Side-chain preferences of a minibinder against a spirochete TIM barrel protein

A phenylalanine on a surface helix marks the binding site on the target, a xylose isomerase-like TIM barrel domain-containing protein from Spirochaetia. The 75-residue, three-helix binder lays its second helix across this ring. All structures and changes in binding described here are computational predictions, and none has been checked by experiment.

Target sequence: MKESIHNYCNLGIVLSMAYPSCIKSEEEYRCCLKTILTDPFFNVVELGSLPFASLKQAVPTMVETAHCTSTFSGHSLLFSRKLNINSLDESERALAVSALKEGIDEAYELGCSEFQFLSRSYEPGKEQAYLNALIASTKEICAYAKSKGSMPVVLEVFDHTIDKKSLLGPASLVKEYAQAVCSEYDNFGIMIDCSHIPMIGETIDEAVDPIIPYIRHVHVGNTLISDPANPSYGDLHPRFGYPGSENDTEYLASFLQKMKDIGYLAEGSSNILSFEVKPQAGEDADLVVANAKRTLLSAWRCVL

Starting binder: MTPQEEFARLLREFLDSFERSRQAGSDDGSGSENNEAFEQFIIEFYREYGAGLTEAEFAALFDEGVAELEAFQRR

Predicted starting complex, target first:
């Protein structure tokens, strides 16, 4: 493609992944956020819970002033509390739903345009029971989000067996889930991360084709699965082209081509494509972000 | 209890919950989930106890918590 990729999507970045030190102080958080918001490459900043009370007023103003938008990840609310949104134990499932409702409230308070979550652990052989529990929980949080405003909810697809070991997962299960939720709620969709596809063991076509109507958000990033002893193994989002990793310019070009072919990347589209990248040991965060930008632009030149 | 003493207690409780999950076989102690959970733990700790801390004191607790998490992940 010769045209700017900015004509085809809104580009974003997951702030605390790219700048893990941002939660260390209010000054660091403001500095990292300002670095992203003053970079004309980005239109979107992806957030989570704010660490400092003073930021609750400042962050929405900074984002609006810079003519950007923001999203909110609810993932860590489940991780820190050890809660399973697809639990077969109804009392645990109710606690997980309550935790995500807290996240939805914070996301609305911050003026976020999207709320994100994930599925959790399952027992092999009981996938359908866990899927029914996830569908029930998802309908509850979609109803809650709709009662509070117009912000949509998305589920991010993760690996099934390697790192997060999430129910969703395989594209056939994701399709069944999305069909069930979207038959009742129009404020819901699926998020795909191209770094998770190799960990599931699917091709790009296998991961994408079954769920085309449901895709609302895209992350791009990398994974290392060649060596379990590598400190960057699994869902750790090393920079594109990290030694021994799965994703570089060629893979990203194939993924972007697929996203364009299905109409997710289209001229005048406001659909989000965000980096999820993390500095590995000894790496500089600004250089990792620069790597991601250059890799994306090189990949986009290969898209037909 | 001082905020530093509360941090030490809460961090131990947090890491003990991951150790119980690892022993039960429901969590292999992967770095990705633990890292994201730790981020949320730090955020929630600061929301509750941060008024009693200087920024330098909180930054020191952050660094201490990172070191403890890394030690847990190596076990």
């Amino acid at each position: 493609m010769k045209e700017s990729i900015h004509n085809y999507c809104n580009l974003g970045i997951v702030l605390s992944m790219a700048y893990p030190s941002c939660i260390k102080s209010e000054e660091e958080y403001r500095c990292c956020l300002k670095t992203i918001l003053t970079d004309p490459f980005f239109n979107v900043v992806e957030l989570g819970s704010l660490p400092f009370a003073s930021l609750k007023q400042a962050v929405p103003t900074m984002v609006e002033t810079a003519h950007c938008t923001s999203t909110f990840s609810g993932h860590s609310l489940l991780f820190s509390r050890k809660l399973n949104i697809n639990s077969l134990d109804e009392s645990e499932r109710a606690l997980a739903v309550s935790a995500l409702k807290e996240g939805i409230d914070e996301a609305y308070e911050l003026g976020c345009s999207e709320f994100q979550f994930l599925s959790r652990s399952y027992e092999p052989g009981k996938e359908q029971a866990y899927l029914n529990a996830l569908i029930a929980s998802t309908k509850e949080i979609c109803a809650y989000a709709k009662s509070k405003g117009s912000m949509p909810v998305v589920l991010e697809v993760f690996d099934h067996t390697i790192d997060k070991k999430s129910l969703l997962g395989p594209a056939s299960l994701v399709k069944e889930y999305a069909q069930a939720v979207c038959s009742e709620y129009d404020n819901f969709g699926i998020m795909i991360d191209c770094s998770h596809i190799p960990m599931i063991g699917e091709t790009i076509d296998e991961a994408v084709d079954p769920i085309i109507p449901y895709i609302r958000h895209v992350h791009v990033g990398n994974t290392l699965i060649s060596d379990p002893a590598n400190p960057s193994y699994g869902d750790l989002h090393p920079r594109f082209g990290y030694p021994g990793s799965e994703n570089d310019t060629e893979y990203l070009a194939s993924f972007l081509q697929k996203m364009k072919d299905i109409g997710y990347l289209a001229e005048g589209s406001s659909n989000i494509l965000s980096f999820e990248v993390k500095p590995q040991a000894g790496e500089d965060a600004d250089l990792v972000v620069a790597n991601a930008k250059r890799t994306l632009l090189s990949a986009w030149r290969c898209v037909l | 209890m001082t905020p530093q003493e509360e941090f030490a207690r809460l961090l131990r409780e947090f890491l003990d919950s991951f150790e119980r999950s690892r022993q039960a076989g429901s969590d292999d102690g992967s770095g990705s989930e633990n890292n994201e959970a730790f981020e949320q733990f730090i955020i929630e700790f600061y929301r509750e106890y941060g008024a009693g801390l200087t920024e330098a004191e909180f930054a020191a607790l952050f660094d201490e918590g990172v070191a403890e998490l890394e030690a847990f992940q190596r076990r």

Each mutant is compared with its parent, the best design up to that point. Mutations always refer to the binder.

1. A37L enlarges an alanine in helix 2 that rests against target Phe79 and Ser80. The mutant is predicted to bind far worse, and the starting design remains the parent. Leu37 only grazes those residues, and binder Phe18 and Glu33 lose their contacts with target Lys82. The helix probably sits too close to the target here to admit a leucine.

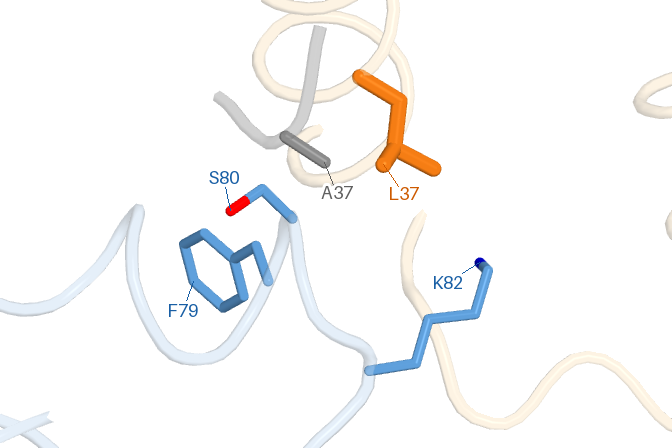
A37L beside target Phe79, Ser80 and Lys82, with the old side chain in gray, the new one in orange and target residues in blue. Each close-up shows one of several predicted models, with close polar atoms joined by dashes; only those that persist from model to model count as bonds in the text.

2. G31K replaces a glycine at the start of helix 2 that makes only marginal contact with target Leu236. Predicted binding is stronger, and G31K is carried forward. Lys31 lies against Leu236, and binder Ser32 gains a hydrogen bond to the backbone of target Asp235, although the salt bridge from binder Glu33 to target Lys82 is lost. The gain may come from the lysine's hydrocarbon stem covering the leucine, and from a steadier helix without glycine.

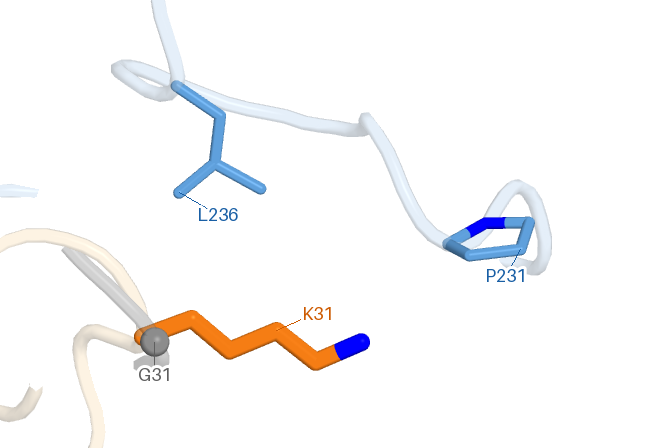
G31K with target Pro231 and Leu236.

3. N35F/A37M alters two helix 2 residues: Asn35, which skims target Leu236 and Lys278, and Ala37, which sits on target Phe79 and Ser80. The modelled interface deteriorates sharply, and both mutations are dropped. Phe35 meets Leu236, and Met37 touches target Phe79 and Lys82, but binder Ser32 and Glu39 lose their hydrogen bonds to target Asp235 and Ser16, respectively. Crowding at position 37 would agree with mutant 1, though Phe35 may also contribute.

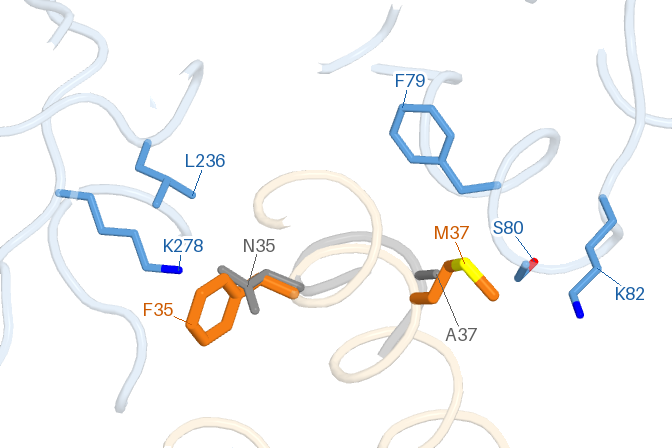
N35F/A37M among target Phe79, Ser80, Lys82, Leu236 and Lys278.

4. R47E/F58Y reverses a charge in helix 2 and adds a hydroxyl in helix 3. Arg47 forms a salt bridge with target Glu106 and a hydrogen bond to the backbone of target Leu50, while Phe58 lies on target Lys24 and Phe52. Predicted binding is about the same, so the parent stays. Glu47 has no lasting partner, whereas Tyr58 keeps the ring's contacts and bonds to the backbone of target Ile23. A loss and a gain may cancel, or both may be minor.

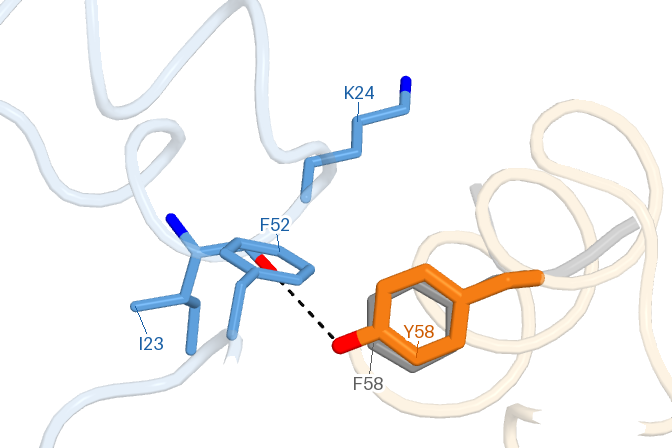
F58Y with target Ile23, Lys24 and Phe52.

5. K31V/I42T changes two packing residues in helix 2, Lys31 on target Leu236 and Ile42 on target Ile23. The mutant is predicted to bind about as well as the parent and is not retained. Val31 still covers Leu236, which suggests that nonpolar contact matters more than charge at this position. Thr42 scarcely reaches Ile23, and binder Ile43 loses its contact there too, at no evident net cost.

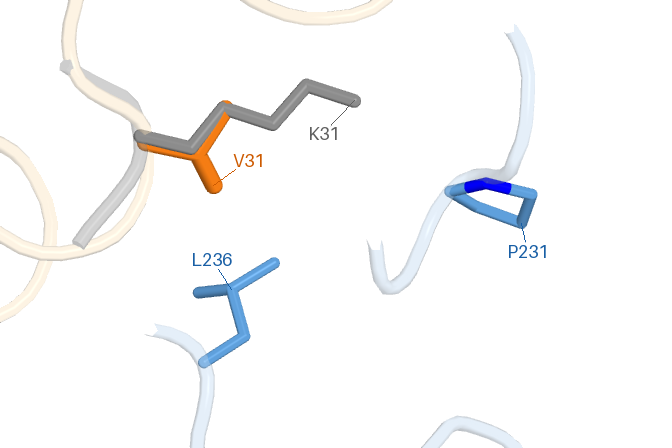
K31V next to target Pro231 and Leu236.

6. S32V removes the hydroxyl from a helix 2 serine that hydrogen-bonds to target Asp163, Lys164 and the backbone of Asp235. Predicted binding is weaker, and serine is kept. Val32 presses against target Lys164, Asp235 and Leu236 but forms none of the hydrogen bonds. Nonpolar contact appears to be a poor substitute for a small hydroxyl among these charged loop residues.

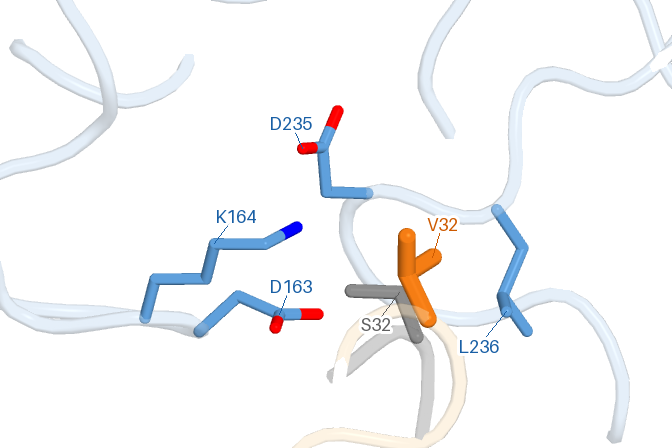
S32V with target Asp163, Lys164, Asp235 and Leu236.

7. D27E/E39K lengthens a loop aspartate that has no stable target contact and reverses the charge of Glu39 in helix 2, which hydrogen-bonds to target Ser16 and touches target Ile23. Little changes in predicted binding, and the parent stands. Glu27 of the binder just brushes target Ser121, Lys39 keeps the glutamate's partners, and binder Glu36 loses its salt bridge to target Lys164. Position 39 seems to accept either charge, plausibly because its partners are neutral.

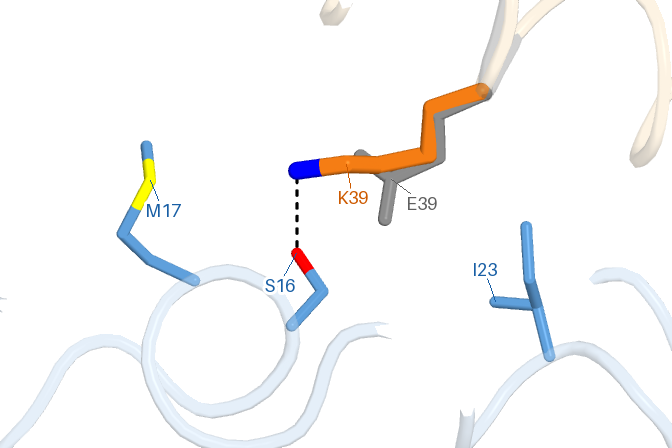
E39K near target Ser16, Met17 and Ile23.

8. E39M/Q40P replaces neighbours in the middle of helix 2. Glu39 contacts target Ser16 and Ile23, while Gln40 hydrogen-bonds to target Ser49 and Ser76 and fits against Leu77 and Ser80. Predicted binding is much weaker, and the pair is discarded. Met39 lies on target Pro20 and Ile23, and Pro40 on Ser76 and Ser80, with the hydrogen bonds at both positions gone. Proline may also distort the helix, but this mutant does not separate its effect from that of methionine.

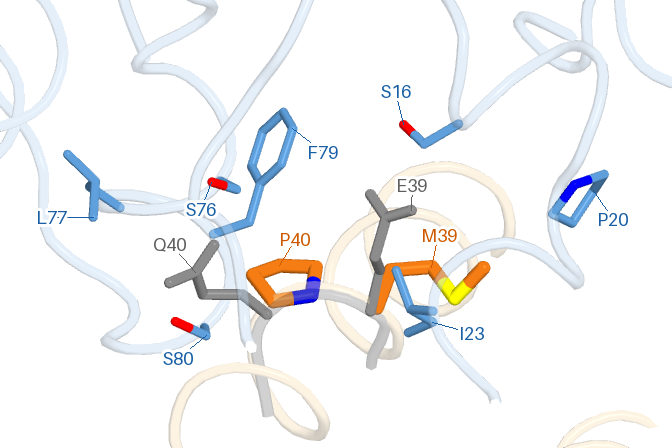
E39M/Q40P facing target Ser16, Pro20, Ile23, Ser76, Leu77, Phe79 and Ser80.

9. D27P places a proline in the loop before helix 2, where Asp27 has no persistent partner on the target. The modelled interface improves, and this mutant becomes the parent. Pro27 settles against target Ser121 and Lys165. Binder Ser21 and Glu36 gain hydrogen bonds to target Lys82 and Ser76, respectively, while binder Ser32 and Gln40 lose theirs to target Asp235 and Ser76. Proline probably helps by stiffening the loop and supplying a packing surface that neither acidic residue provides.

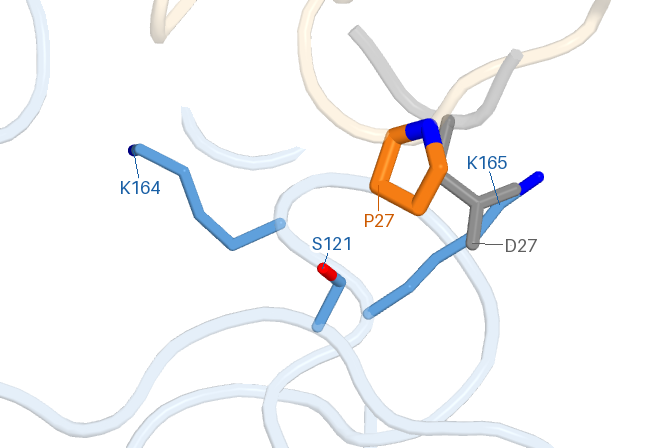
D27P with target Ser121, Lys164 and Lys165.

10. F18Q exchanges a helix 1 ring that leans on target Lys82 for an amide. Predicted binding is essentially unchanged, and the parent keeps Phe18. Gln18 hydrogen-bonds to the same lysine, while binder Ala37 loses touch with target Ser80. Lysine offers both a nonpolar stem and a polar tip, so the two ways of engaging it may be of similar worth.

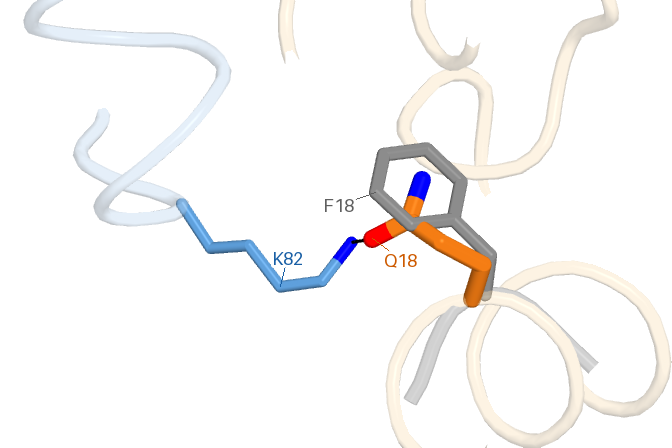
F18Q beside target Lys82.

11. E44D shortens a helix 2 glutamate that forms a salt bridge with target Arg81. The mutant is predicted to bind much as the parent does and is set aside. Asp44 loses the bridge and only grazes target Ser80, while target Ser76 trades its hydrogen bond with binder Glu36 for one with binder Gln40. The salt bridge apparently adds little, as is common for ion pairs exposed to water.

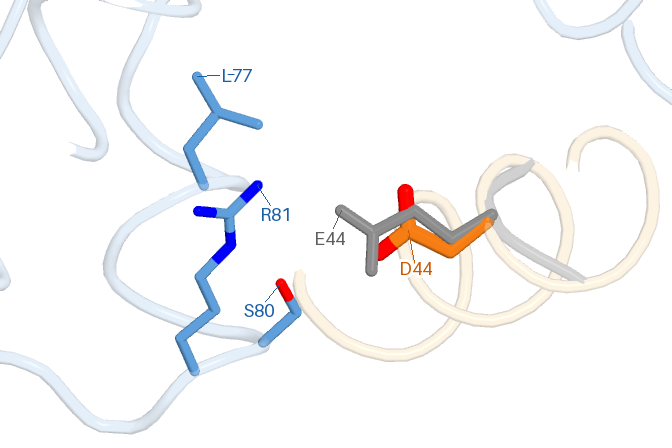
E44D with target Leu77, Ser80 and Arg81.

12. D28Q/E33I removes two negative charges. Asp28 in the loop lightly touches target Lys82 and Arg120, and Glu33 in helix 2 pairs with Arg120 while lying against target Phe79 and Lys164. The modelled interface deteriorates greatly, so the parent is retained. Gln28 has no steady contact, and Ile33 merely skims target Leu236. Binder Asn34 now meets Phe79, and binder Asn35 reaches target Met17 and Lys278, suggesting that this segment shifts. A poor fit of the branched isoleucine, the loss of Asp28, or both could be responsible.

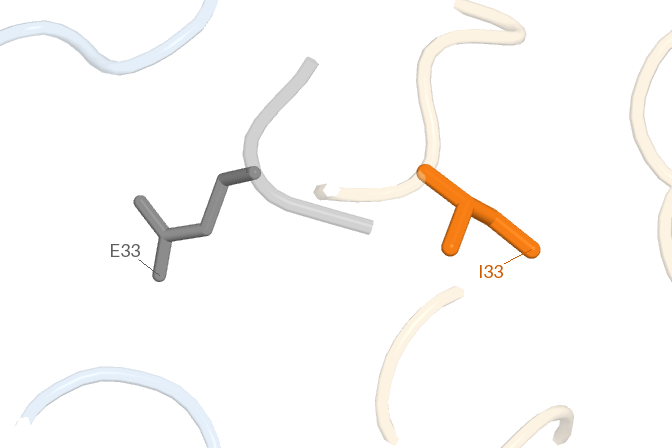
E33I with the parent laid onto the new pose, where no target residue is near enough to be drawn.

13. F18Q/E33A combines the replacement of Phe18, which rests on target Lys82, with truncation of Glu33, which contacts target Phe79, Arg120 and Lys164. This mutant is predicted to bind better, and both mutations are carried forward. Gln18 hydrogen-bonds to Lys82, Ala33 keeps only the Phe79 contact, and binder Gln40 regains its bond to target Ser76. The salt bridge at position 33 disappears, as does that between binder Glu36 and Lys164. Because F18Q alone is neutral on the same parent, the gain points to E33A, by itself or together with Gln18. A small, helix-favoring residue may seat more comfortably against the ring.

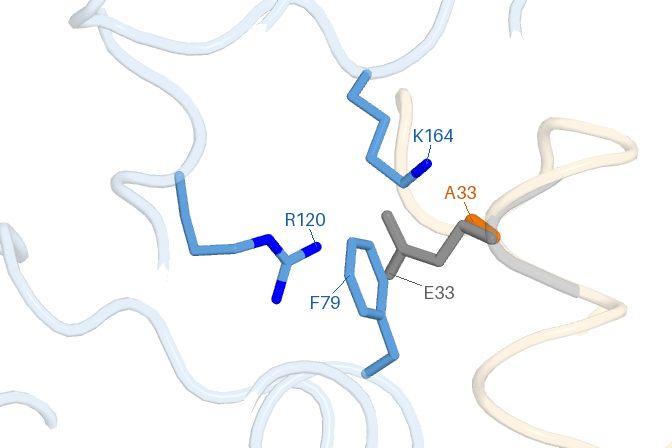
E33A with target Phe79, Arg120 and Lys164.

14. D63E extends a helix 3 aspartate that forms a salt bridge with target Lys24. Predicted binding holds level, and Asp63 stays. Glu63 preserves the bridge and adds packing against the lysine, while binder Glu55 loses a hydrogen bond to target Ser25. The flexible lysine can presumably accommodate an acid of either length.

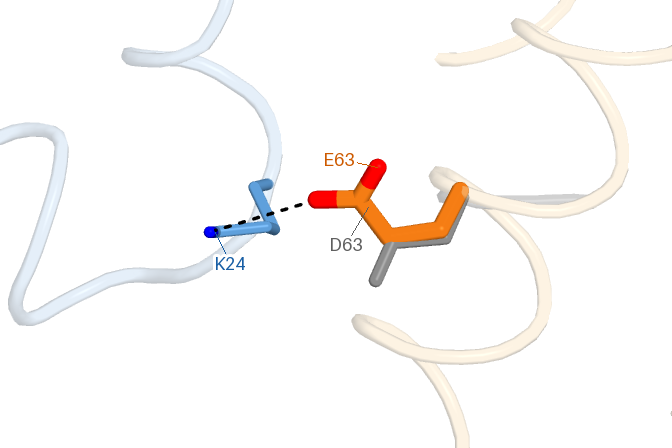
D63E next to target Lys24.

15. F58L substitutes an aliphatic side chain for the helix 3 ring that lies on target Lys24 and Phe52. The modelled interface is of about equal quality, and the parent is kept. Leu58 touches target Ser25 and Phe52, and binder Tyr46 takes up contact with Lys24, while binder Gln40 loses its bond to target Ser49. Together with mutant 4, this suggests that several sizeable, largely nonpolar residues can cover Phe52.

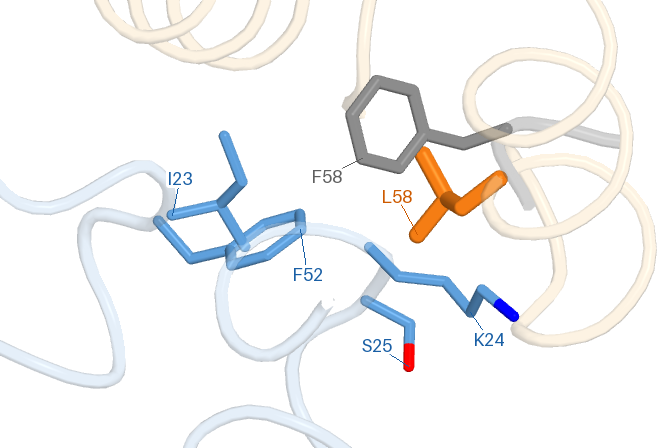
F58L among target Ile23, Lys24, Ser25 and Phe52.

16. S30A removes the hydroxyl of a loop serine that touches and hydrogen-bonds to target Asp163. No appreciable change in binding is predicted, and Ser30 remains. Ala30 stays against Asp163 without the hydrogen bond. That bond seems dispensable, perhaps because binder Ser32 also bonds to the aspartate.

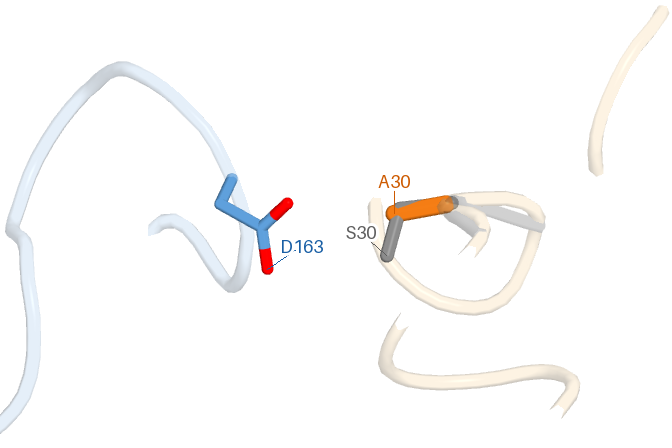
S30A beside target Asp163.

The best design overall is mutant 13, which carries F18Q/D27P/G31K/E33A and is predicted to bind far better than the starting binder, with a confidently modelled interface.

Final binder: MTPQEEFARLLREFLDSQERSRQAGSPDGSKSANNEAFEQFIIEFYREYGAGLTEAEFAALFDEGVAELEAFQRR

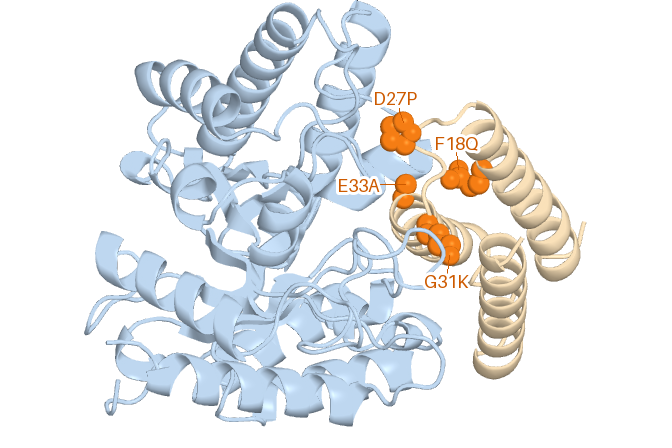
The whole final complex, with the target in pale blue, the binder in pale orange and the side chains that differ from the start as orange spheres.

The predictions favor a binder whose second helix lies close against target Phe79, with alanine at positions 33 and 37. On either side, polar residues supply hydrogen bonds: binder Ser32 to target Asp163 and Lys164, and binder Gln40 to target Ser49 and Ser76. They also favor proline at loop position 27, against the target loop bearing Lys164 and Lys165, and a side chain at position 31 with enough hydrocarbon to cover target Leu236.

At the other end of the site, binder Ile42, Ile43, Tyr46, Phe58 and Phe62 cover the patch formed by target Ile23, Lys24, Pro51 and Phe52, and position 58 need not be aromatic. The substitutions tried at positions 18, 30, 44 and 63 have little predicted effect on their own, and individual salt bridges appear to count for less than close fit. The predictions argue against bulk at position 37 and against replacing Ser32 with a nonpolar residue such as valine. On the less certain evidence of double mutants, they also disfavor proline within helix 2 and a branched residue at position 33 combined with the loss of Asp28.